Engineer: The starting design is an antibody Fv against a DUF2635 domain-containing protein from Stenotrophomonas.

The target sequence: MNTAFLVPRKGLTVLQPRSAKNPTPVPLPAEGATVPLTSYWRRRLAVGDVVHSPPPKAAKTTITDKTGE

The starting design: VH: QVQLLESGGKLVKPGGSLRLSCAASGFTFSSHAMIWIRQAPGKGLEWISYITHDGTVKIYADSLMGRFTISRDNAKNSLYLQMNSLRTEDTAVYYCARDSLIQESDGDVFRIIDHWGQGTLVTVSS VL: DIVMTQSPLSLPVTPGEPASISCRSSQSVVESNGYNLLEWYLQKPGQSPQLLIYLASNRFSGVPDRFSGSGSGTDFTLKISRVEAEDAGVYYCMQDYGTHDTFGGGTKVEIK

Computed backbone of the complex, before any changes:
């Protein structure tokens, strides 16, 4: 299943699709999330409500393994 | 008038590679997602790949098993399909198609495939 | 992938008579907002496909009103009220609900 990391356009709230389990829609996080590239999300991409972006770097950077001695 | 013209189809041997092109005119190419669809001789239509208007998102049918790559050059109004490790079952007419949005009265938009090229024939045979 | 199954495979029709084509999806293609993401395409002999119906029942621009689509969820129908010679060709349903668009196997309408 194809997925992409999508970020809402600045200042826009983009709701994730509702489902039977989750009838109250949850916003896509402002920093983005990985979503399936269904028709819903492809349409949000096409109108510019979301953009493809690399995920934020995992910048937990400088902790070295102390055992590496 | 919207026009899509595929080219590059020819006879290739199994295991070979081929790049198809689609020249677009008569519309703002960079505002539309694009699609490749193929049709084996005497068979039905098979959707194979999709690319967003800006090229940042690409989707492939599982049947391609990672052998094909879609790309676009918006400055040249061109869509491409790089086909590698070709097999006899890849023999087909390959269509370039335009994805468009159509707006409903509630303000939401939906996808249609509103223009298709004439197709280019790829034959994979020893 | 969502499998689209069409019937019949071949449909010979006398001009002026109705035609009906069935399309069934392996899972629902309706979004929570109520829209059925189902399209119908016609490929006339020697031509590229053309759009007829989108959202299960909406006729695309320029499509004659003898074409009508209906259905919801997993079961869809295309009807031609009075078939004309120019309607000959292969009819395909397509879903664009999932991540991969998929076509039905096609229904060949032949004019007798």
């Amino acid at each position: 299943m194809n997925t992409a990391f999508l970020v809402p356009r600045k200042g826009l709230t983009v709701l994730q699709p509702r489902s039977a389990k989750n009838p109250t829609p949850v916003p896509l996080p402002a920093e983005g999330a990985t979503v399936p590239l269904t028709s819903y999300w492809r349409r949000r991409l096409a109108v510019g409500d979301v953009v493809h972006s690399p995920p934020p770097k995992a910048a937990k950077t400088t902790i070295t393994d102390k055992t590496g001695e | 008038q919207v026009q899509l013209l595929e080219s590059g189809g020819k006879l290739v041997k199994p295991g070979g590679s081929l790049r198809l092109s689609c020249a677009a005119s008569g519309f703002t190419f960079s505002s539309h997602a694009m699609i490749w669809i193929r049709q084996a001789p005497g068979k039905g239509l098979e959707w194979i790949s999709y690319i967003t208007h800006d090229g940042t998102v690409k989707i492939y049918a599982d049947s391609l098993m990672g052998r094909f790559t879609i790309s676009r050059d918006n400055a040249k109004n061109s869509l491409y399909l790089q086909m590698n490790s070709l097999r006899t079952e890849d023999t087909a007419v390959y269509y370039c198609a335009r994805d468009s949005l159509i707006q409903e009265s509630d303000g939401d938009v939906f996808r249609i495939i509103d223009h298709w090229g004439q197709g280019t024939l790829v034959t994979v045979s020893s | 992938d969502i499998v689209m199954t069409q019937s019949p495979l071949s449909l010979p029709v006398t001009p002026g008579e109705p035609a009906s084509i069935s399309c069934r999806s392996s899972q629902s293609v309706v979004e929570s907002n109520g829209y059925n993401l189902l399209e119908w395409y016609l490929q006339k002999p020697g031509q590229s496909p053309q759009l007829l119906i989108y959202l299960a029942s909406n006729r695309f621009s320029g499509v004659p009103d003898r074409f009508s689509g209906s259905g919801s969820g997993t079961d869809f129908t295309l009807k031609i009220s009075r078939v004309e010679a120019e309607d000959a060709g292969v009819y395909y349903c397509m879903q664009d609900y999932g991540t991969h668009d998929t076509f039905g196997g096609g229904t060949k309408v032949e004019i007798k």

How does it sit?

Analyst: Mostly against a helical stretch of the target bearing R42, R43 and R44. Numbering runs sequentially along each chain, not by an antibody scheme. Heavy-chain D108 forms salt bridges with R43 and R44, light-chain E31 with R43, and light-chain D101 with R42. CDR-H2 rests against target N2, L37, R42 and H52, CDR-H3 reaches A46 and V47, and the CDR-L3 backbone hydrogen-bonds to S39 and R42. All structures and binding effects here come from evaluating computed models, not from measurement.

Engineer: What happens in the first trial, with heavy-chain Y50->W in CDR-H2 and light-chain L37->A in CDR-L1?

Analyst: Predicted binding is weaker, so the start remains the incumbent, the best design so far. Heavy-chain Y50 lies against target R42, and light-chain L37 grazes S39 and R43. The variant has no reliable pose, so I cannot tell whether the larger ring or the shortened leucine is responsible.

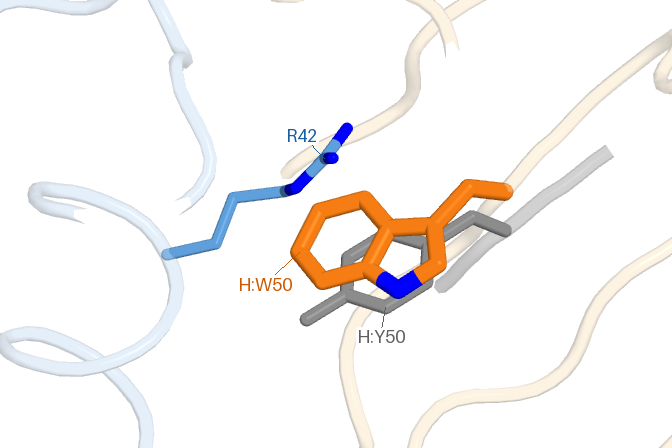
Heavy-chain Y50->W near target R42, with the old side chain gray, the new one orange and target residues blue. In every panel, a dashed line is a polar contact in that particular model; some don't hold up in repeat predictions, and the text doesn't count them.

Engineer: And heavy-chain D108->E with F110->Y, both in CDR-H3?

Analyst: The pair is predicted to be beneficial and is carried forward. E108 keeps the salt bridges to target R43 and R44, and Y110 leans on R43 as phenylalanine does. Glutamate's extra reach or tyrosine's hydroxyl may suit these arginines, but the unchanged contacts do not settle it.

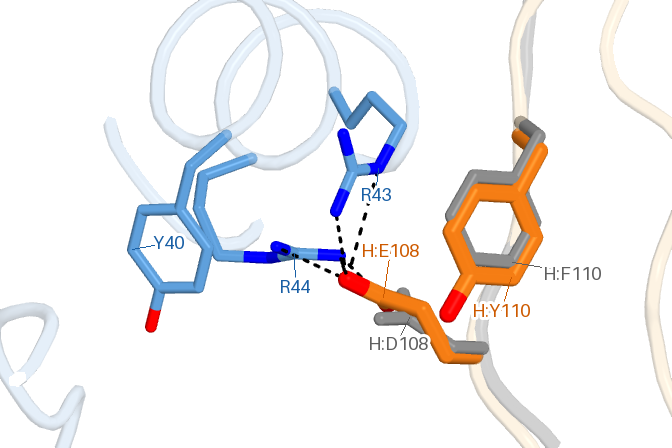
Heavy-chain D108->E and F110->Y with target Y40, R43 and R44.

Engineer: What about heavy-chain Y50->K with light-chain G98->A and D101->T in CDR-L3?

Analyst: Predicted binding is much weaker, and the incumbent stays. All three original residues meet target R42: Y50 by packing, G98 through its backbone and D101 by a salt bridge. The new pose is uncertain, but removing an acid while adding a positive charge beside an arginine is plausibly costly.

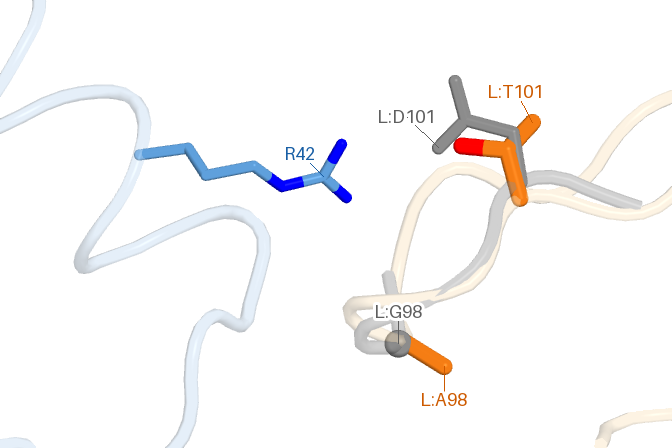
Light-chain G98->A and D101->T near target R42, with the variant laid onto the earlier pose.

Engineer: How do heavy-chain Y50->G and E108->Y fare?

Analyst: They are predicted to be strongly deleterious and are dropped. No dependable pose emerges. Glycine removes the ring beside target R42, and tyrosine lacks the charge that pairs with R43 and R44, so either could explain the loss.

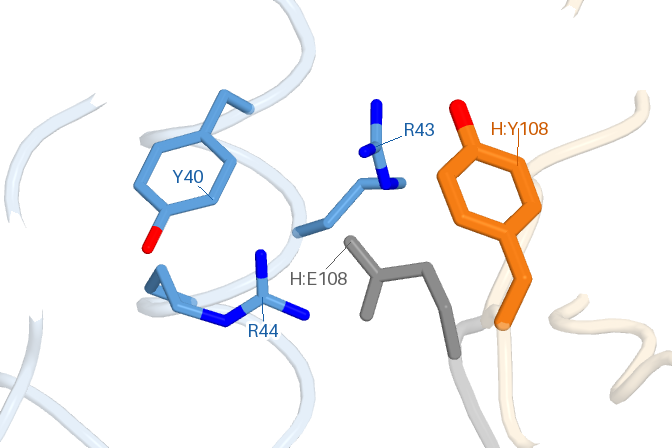
Heavy-chain E108->Y near target Y40, R43 and R44, with the variant laid onto the earlier pose.

Engineer: Take heavy-chain T56->V in CDR-H2, with light-chain D96->N and G98->T in CDR-L3.

Analyst: This trial gives weaker predicted binding, so none is kept. V56 still touches target H52, and the backbone hydrogen bonds from N96 to S39 and T98 to R42 persist. Branched threonine may strain a loop built around glycine, though the contacts reveal no cause.

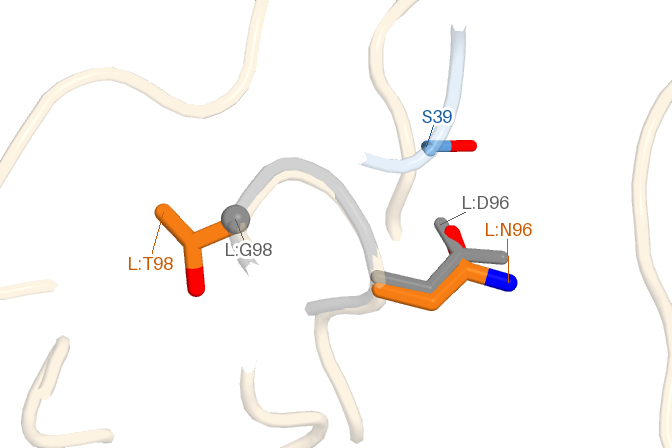
Light-chain G98->T and D96->N near target S39.

Engineer: What comes of light-chain E31->R in CDR-L1 and Y97->S in CDR-L3?

Analyst: Predicted binding is far weaker, leaving the incumbent in place. E31 pairs with target R43, while Y97 makes a backbone-to-backbone hydrogen bond with S39. The variant cannot be placed with confidence. Arginine facing arginine is the likely problem, although losing the tyrosine ring may contribute.

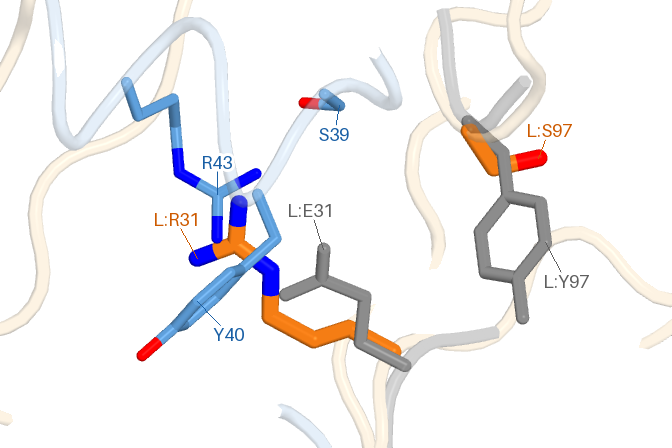
Light-chain E31->R and Y97->S near target S39, Y40 and R43, with the variant laid onto the earlier pose.

Engineer: And heavy-chain V57->I in CDR-H2 and E108->W, plus light-chain S32->P in CDR-L1?

Analyst: The set is predicted to be strongly deleterious and is discarded. In the incumbent, V57 nestles against target L37, L45 and H52, and S32 skims R18. With no trustworthy new pose, I suspect the loss of E108's salt bridges, but crowding by isoleucine or stiffening by proline is also possible.

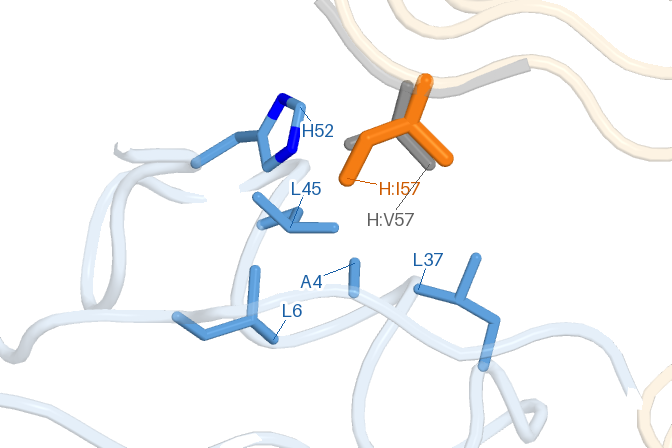
Heavy-chain V57->I with target A4, L6, L37, L45 and H52.

Engineer: How about heavy-chain L101->I in CDR-H3 with light-chain D96->A?

Analyst: Predicted binding is weaker, and the incumbent holds. I101 keeps leucine's contact with target A46, but light-chain A96 only brushes S39, without the backbone hydrogen bond. That loss may matter, as may isoleucine's different branching.

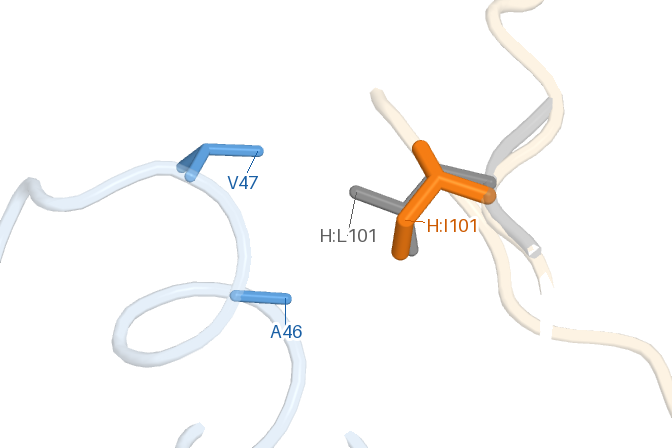
Heavy-chain L101->I with target A46 and V47.

Engineer: What do heavy-chain H53->K in CDR-H2 and R111->L in CDR-H3 do?

Analyst: Predicted binding is stronger, and both join the incumbent. H53 hardly reaches target L45 and A46, whereas K53 hydrogen-bonds to the backbone of A46. R111 touches R43 but puts a positive charge near R42; L111 lies against both, presumably using their hydrocarbon stems without the repulsion. Heavy-chain V57 also gains contact with target A4, and L101 with V47. Either replacement could supply the benefit.

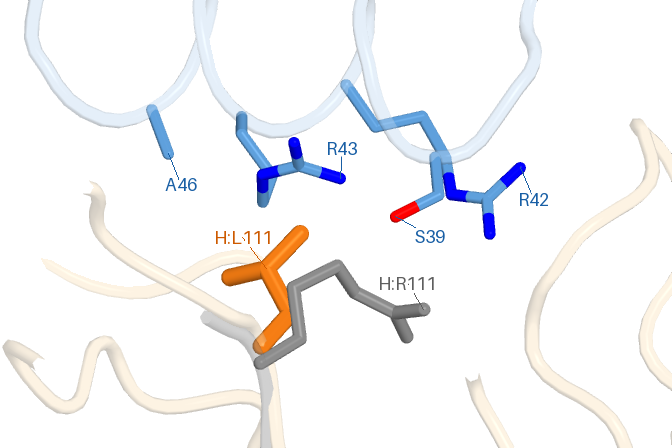
Heavy-chain R111->L with target S39, R42, R43 and A46.

Engineer: What of light-chain V30->L in CDR-L1 with D96->N?

Analyst: They are predicted to be neutral and are not adopted. Position 30 makes no stable target contact with either side chain. In this incumbent, D96 meets target R42 through both a backbone hydrogen bond and a salt bridge. Asparagine keeps only the former, suggesting that this particular charge is dispensable.

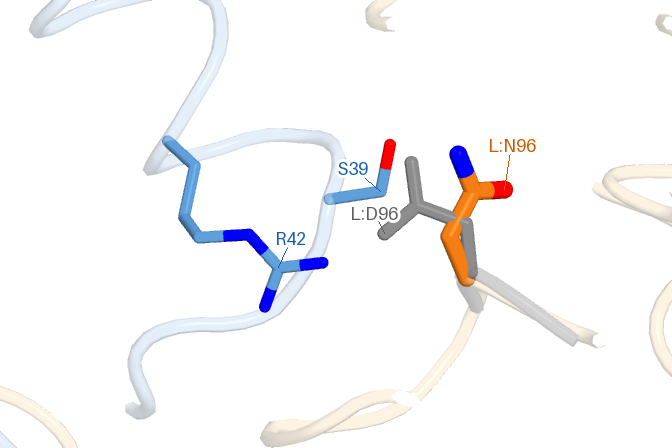
Light-chain D96->N with target S39 and R42.

Engineer: And light-chain S32->I with G98->L?

Analyst: The pair is predicted to be deleterious, so the incumbent stands. I32 grazes target R18 just as serine does, and L98 retains the backbone bond to R42. However, neighboring light-chain T99 loses contact with target P36, hinting that bulk at 98 displaces the loop.

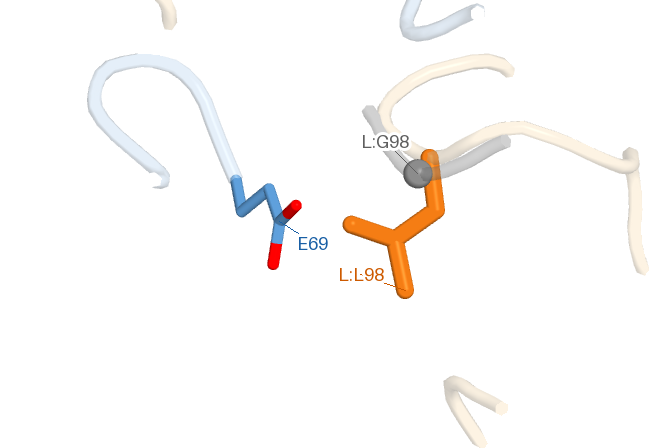
Light-chain G98->L with target E69.

Engineer: How does heavy-chain Y50->W do alongside heavy-chain Y110->D?

Analyst: Predicted binding is essentially unchanged, and neither is kept. W50 rests on target R42, while D110 has only marginal contact with R43. Heavy-chain V109 and L111 gain packing on R43 and A46 respectively, but light-chain Y97 loses its bond to S39 and T99 its contact with T38. Tryptophan can evidently fit here, so it may not explain the first trial's loss.

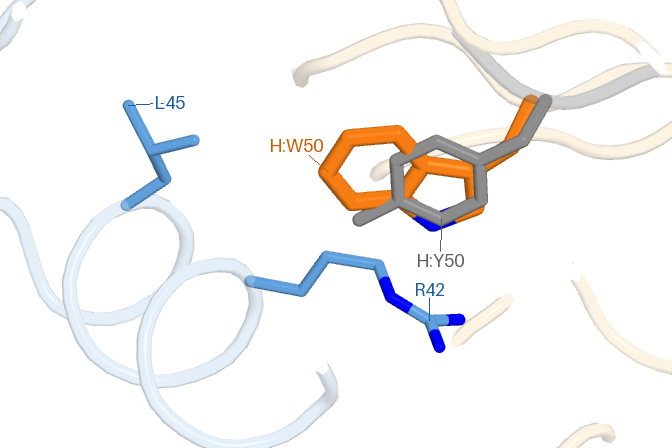
Heavy-chain Y50->W with target R42 and L45.

Engineer: What follows from heavy-chain K53->V and, in CDR-H3, V109->Q?

Analyst: Much weaker binding is predicted, so both are rejected. Valine at 53 cannot donate lysine's hydrogen bond to target A46 and has no lasting contact. Polar Q109 keeps the backbone bond to R43 but gives up the packing against V47, and heavy-chain V57 loses target L45. Both replacements remove contacts at the same end of the helix, which probably explains the large drop.

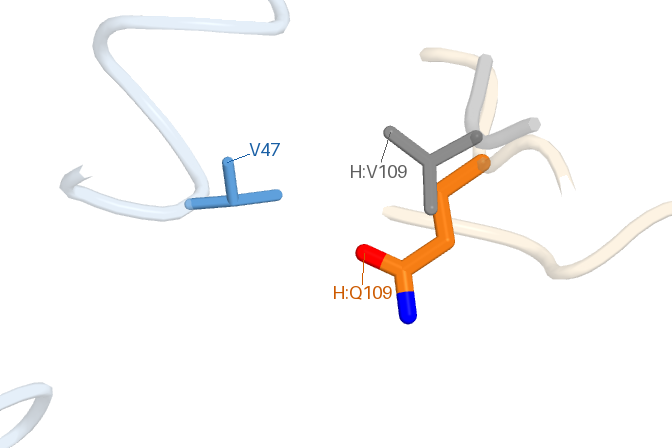
Heavy-chain V109->Q near target V47, with the old binder laid onto the new pose.

Engineer: Consider heavy-chain E104->L in CDR-H3, with light-chain D96->N and H100->T in CDR-L3.

Analyst: These are predicted to be beneficial, and all three enter the incumbent. Position 104 has no consistent target contact before or after. N96 gives up aspartate's bonds to target R42 and just grazes S39, while T100 lightly touches R42 as well as histidine's partner, N2. Heavy-chain V109 gains packing on R43, and L111 on A46. Meanwhile, heavy-chain Y110 loosens from R43, and light-chain Y97 and G98 lose their backbone bonds. The interface seems to resettle, but these mixed changes do not clearly explain the gain.

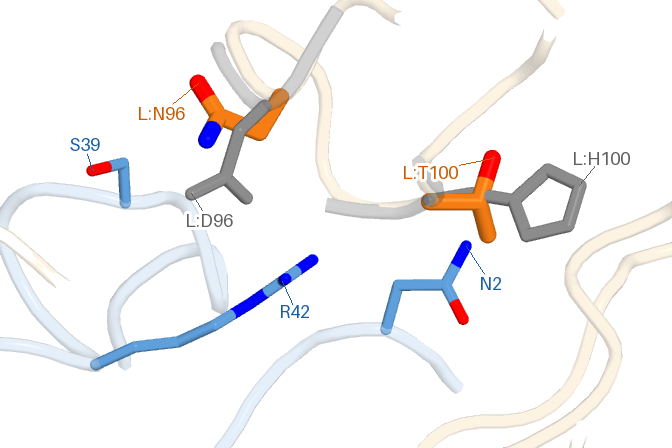
Light-chain D96->N and H100->T with target N2, S39 and R42.

Engineer: What about light-chain S32->T and G98->S?

Analyst: The predicted effect is neutral, so the incumbent continues. S32 now lies against target R18 and bonds to it through its backbone, and threonine preserves both contacts. S98, like glycine, only skims target L37, T38 and R42, though it no longer reaches S39. Small polar replacements appear tolerated here.

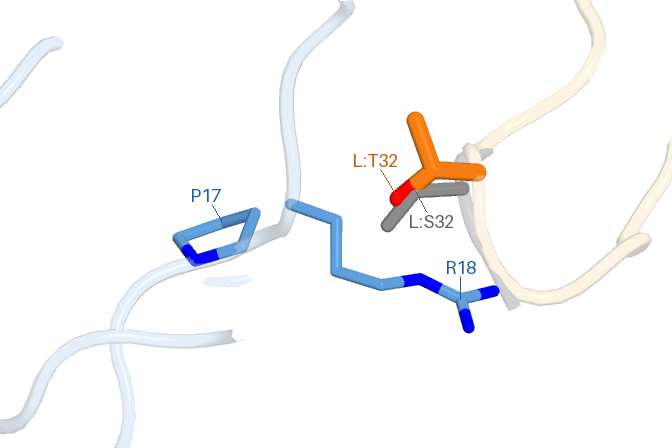
Light-chain S32->T with target P17 and R18.

Engineer: And heavy-chain L111->Y with light-chain N96->Y and T100->S?

Analyst: Predicted binding is weaker, and the set is dropped. Y111 keeps target R42 and R43 but loses A46. Y96 presses closer to S39, and S100 keeps threonine's faint contacts. Heavy-chain Y110 and light-chain G98 and T99 regain contacts, but heavy-chain T56, V57 and L101 lose target H52, A4 and V47 respectively. The added rings may tilt the binder away from its heavy-chain packing.

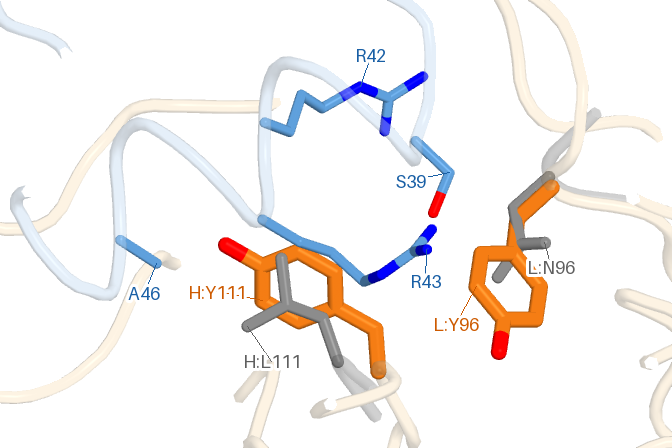
Heavy-chain L111->Y and light-chain N96->Y with target S39, R42, R43 and A46.

Engineer: How do heavy-chain E108->K and Y110->K fare?

Analyst: They are predicted to be deleterious and are not retained. K108 loses both salt bridges and finds no stable partner, K110 only brushes target R43, where tyrosine skims S39 and R43, and heavy-chain V109 loses V47. Target R43 and R44 probably repel the added positive charges.

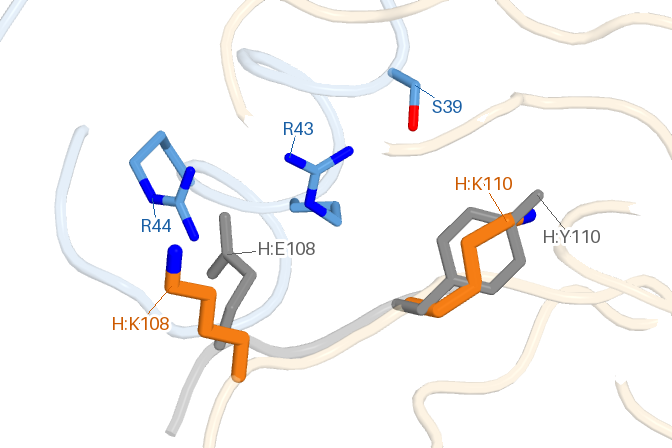
Heavy-chain E108->K and Y110->K with target S39, R43 and R44.

Engineer: What happens with heavy-chain T56->R and V109->I?

Analyst: Predicted binding is about the same, so the incumbent stays. R56 rests against target H52 as threonine does. I109 loses some packing on R43 but keeps the backbone bond to it and the contact with V47, consistent with a nonpolar side chain suiting this spot.

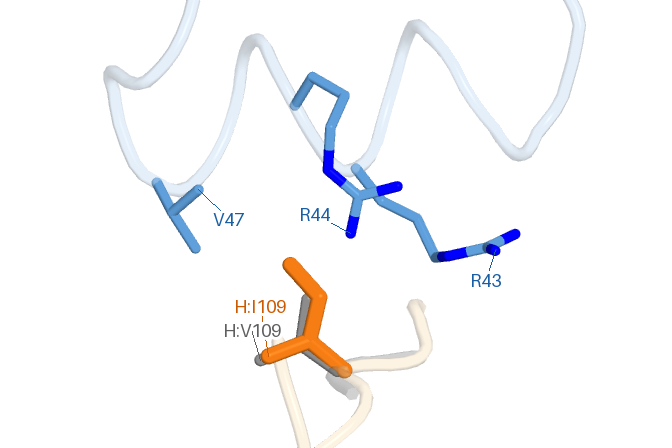
Heavy-chain V109->I with target R43, R44 and V47.

Engineer: Which design is best overall?

Analyst: The incumbent, with heavy-chain H53->K, E104->L, D108->E, F110->Y and R111->L, and light-chain D96->N and H100->T. Its predicted binding is far stronger than the start's, and its modelled interface is confident.

Its sequence: VH: QVQLLESGGKLVKPGGSLRLSCAASGFTFSSHAMIWIRQAPGKGLEWISYITKDGTVKIYADSLMGRFTISRDNAKNSLYLQMNSLRTEDTAVYYCARDSLIQLSDGEVYLIIDHWGQGTLVTVSS VL: DIVMTQSPLSLPVTPGEPASISCRSSQSVVESNGYNLLEWYLQKPGQSPQLLIYLASNRFSGVPDRFSGSGSGTDFTLKISRVEAEDAGVYYCMQNYGTTDTFGGGTKVEIK

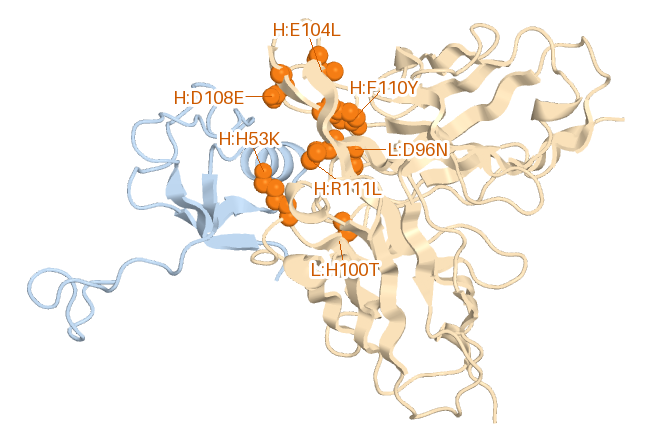
The whole final complex, with the target pale blue, the binder pale orange and side chains that differ from the start as orange spheres.

Engineer: So what does this target want from a binder?

Analyst: The predictions favor acids at the tips of its arginines and packing along their stems, although no trial isolates a single replacement. Heavy-chain E108 pairs with target R43 and R44, light-chain E31 with R43, and light-chain D101 with R42. An aromatic at heavy-chain 50 and leucine at 111 supply the packing.

They also favor compact nonpolar side chains at heavy-chain 101 and 109 against target A46 and V47, and a hydrogen-bond donor such as lysine at 53 for the A46 backbone. Heavy-chain V57 and I59 cover target L37, while light-chain S32 holds R18 and T99 anchors CDR-L3 at N2, P36, L37 and R42.

The models argue against removing those three acids, adding positive charge beside the arginines, putting a polar residue at heavy-chain 109, or placing anything bulky at light-chain 98.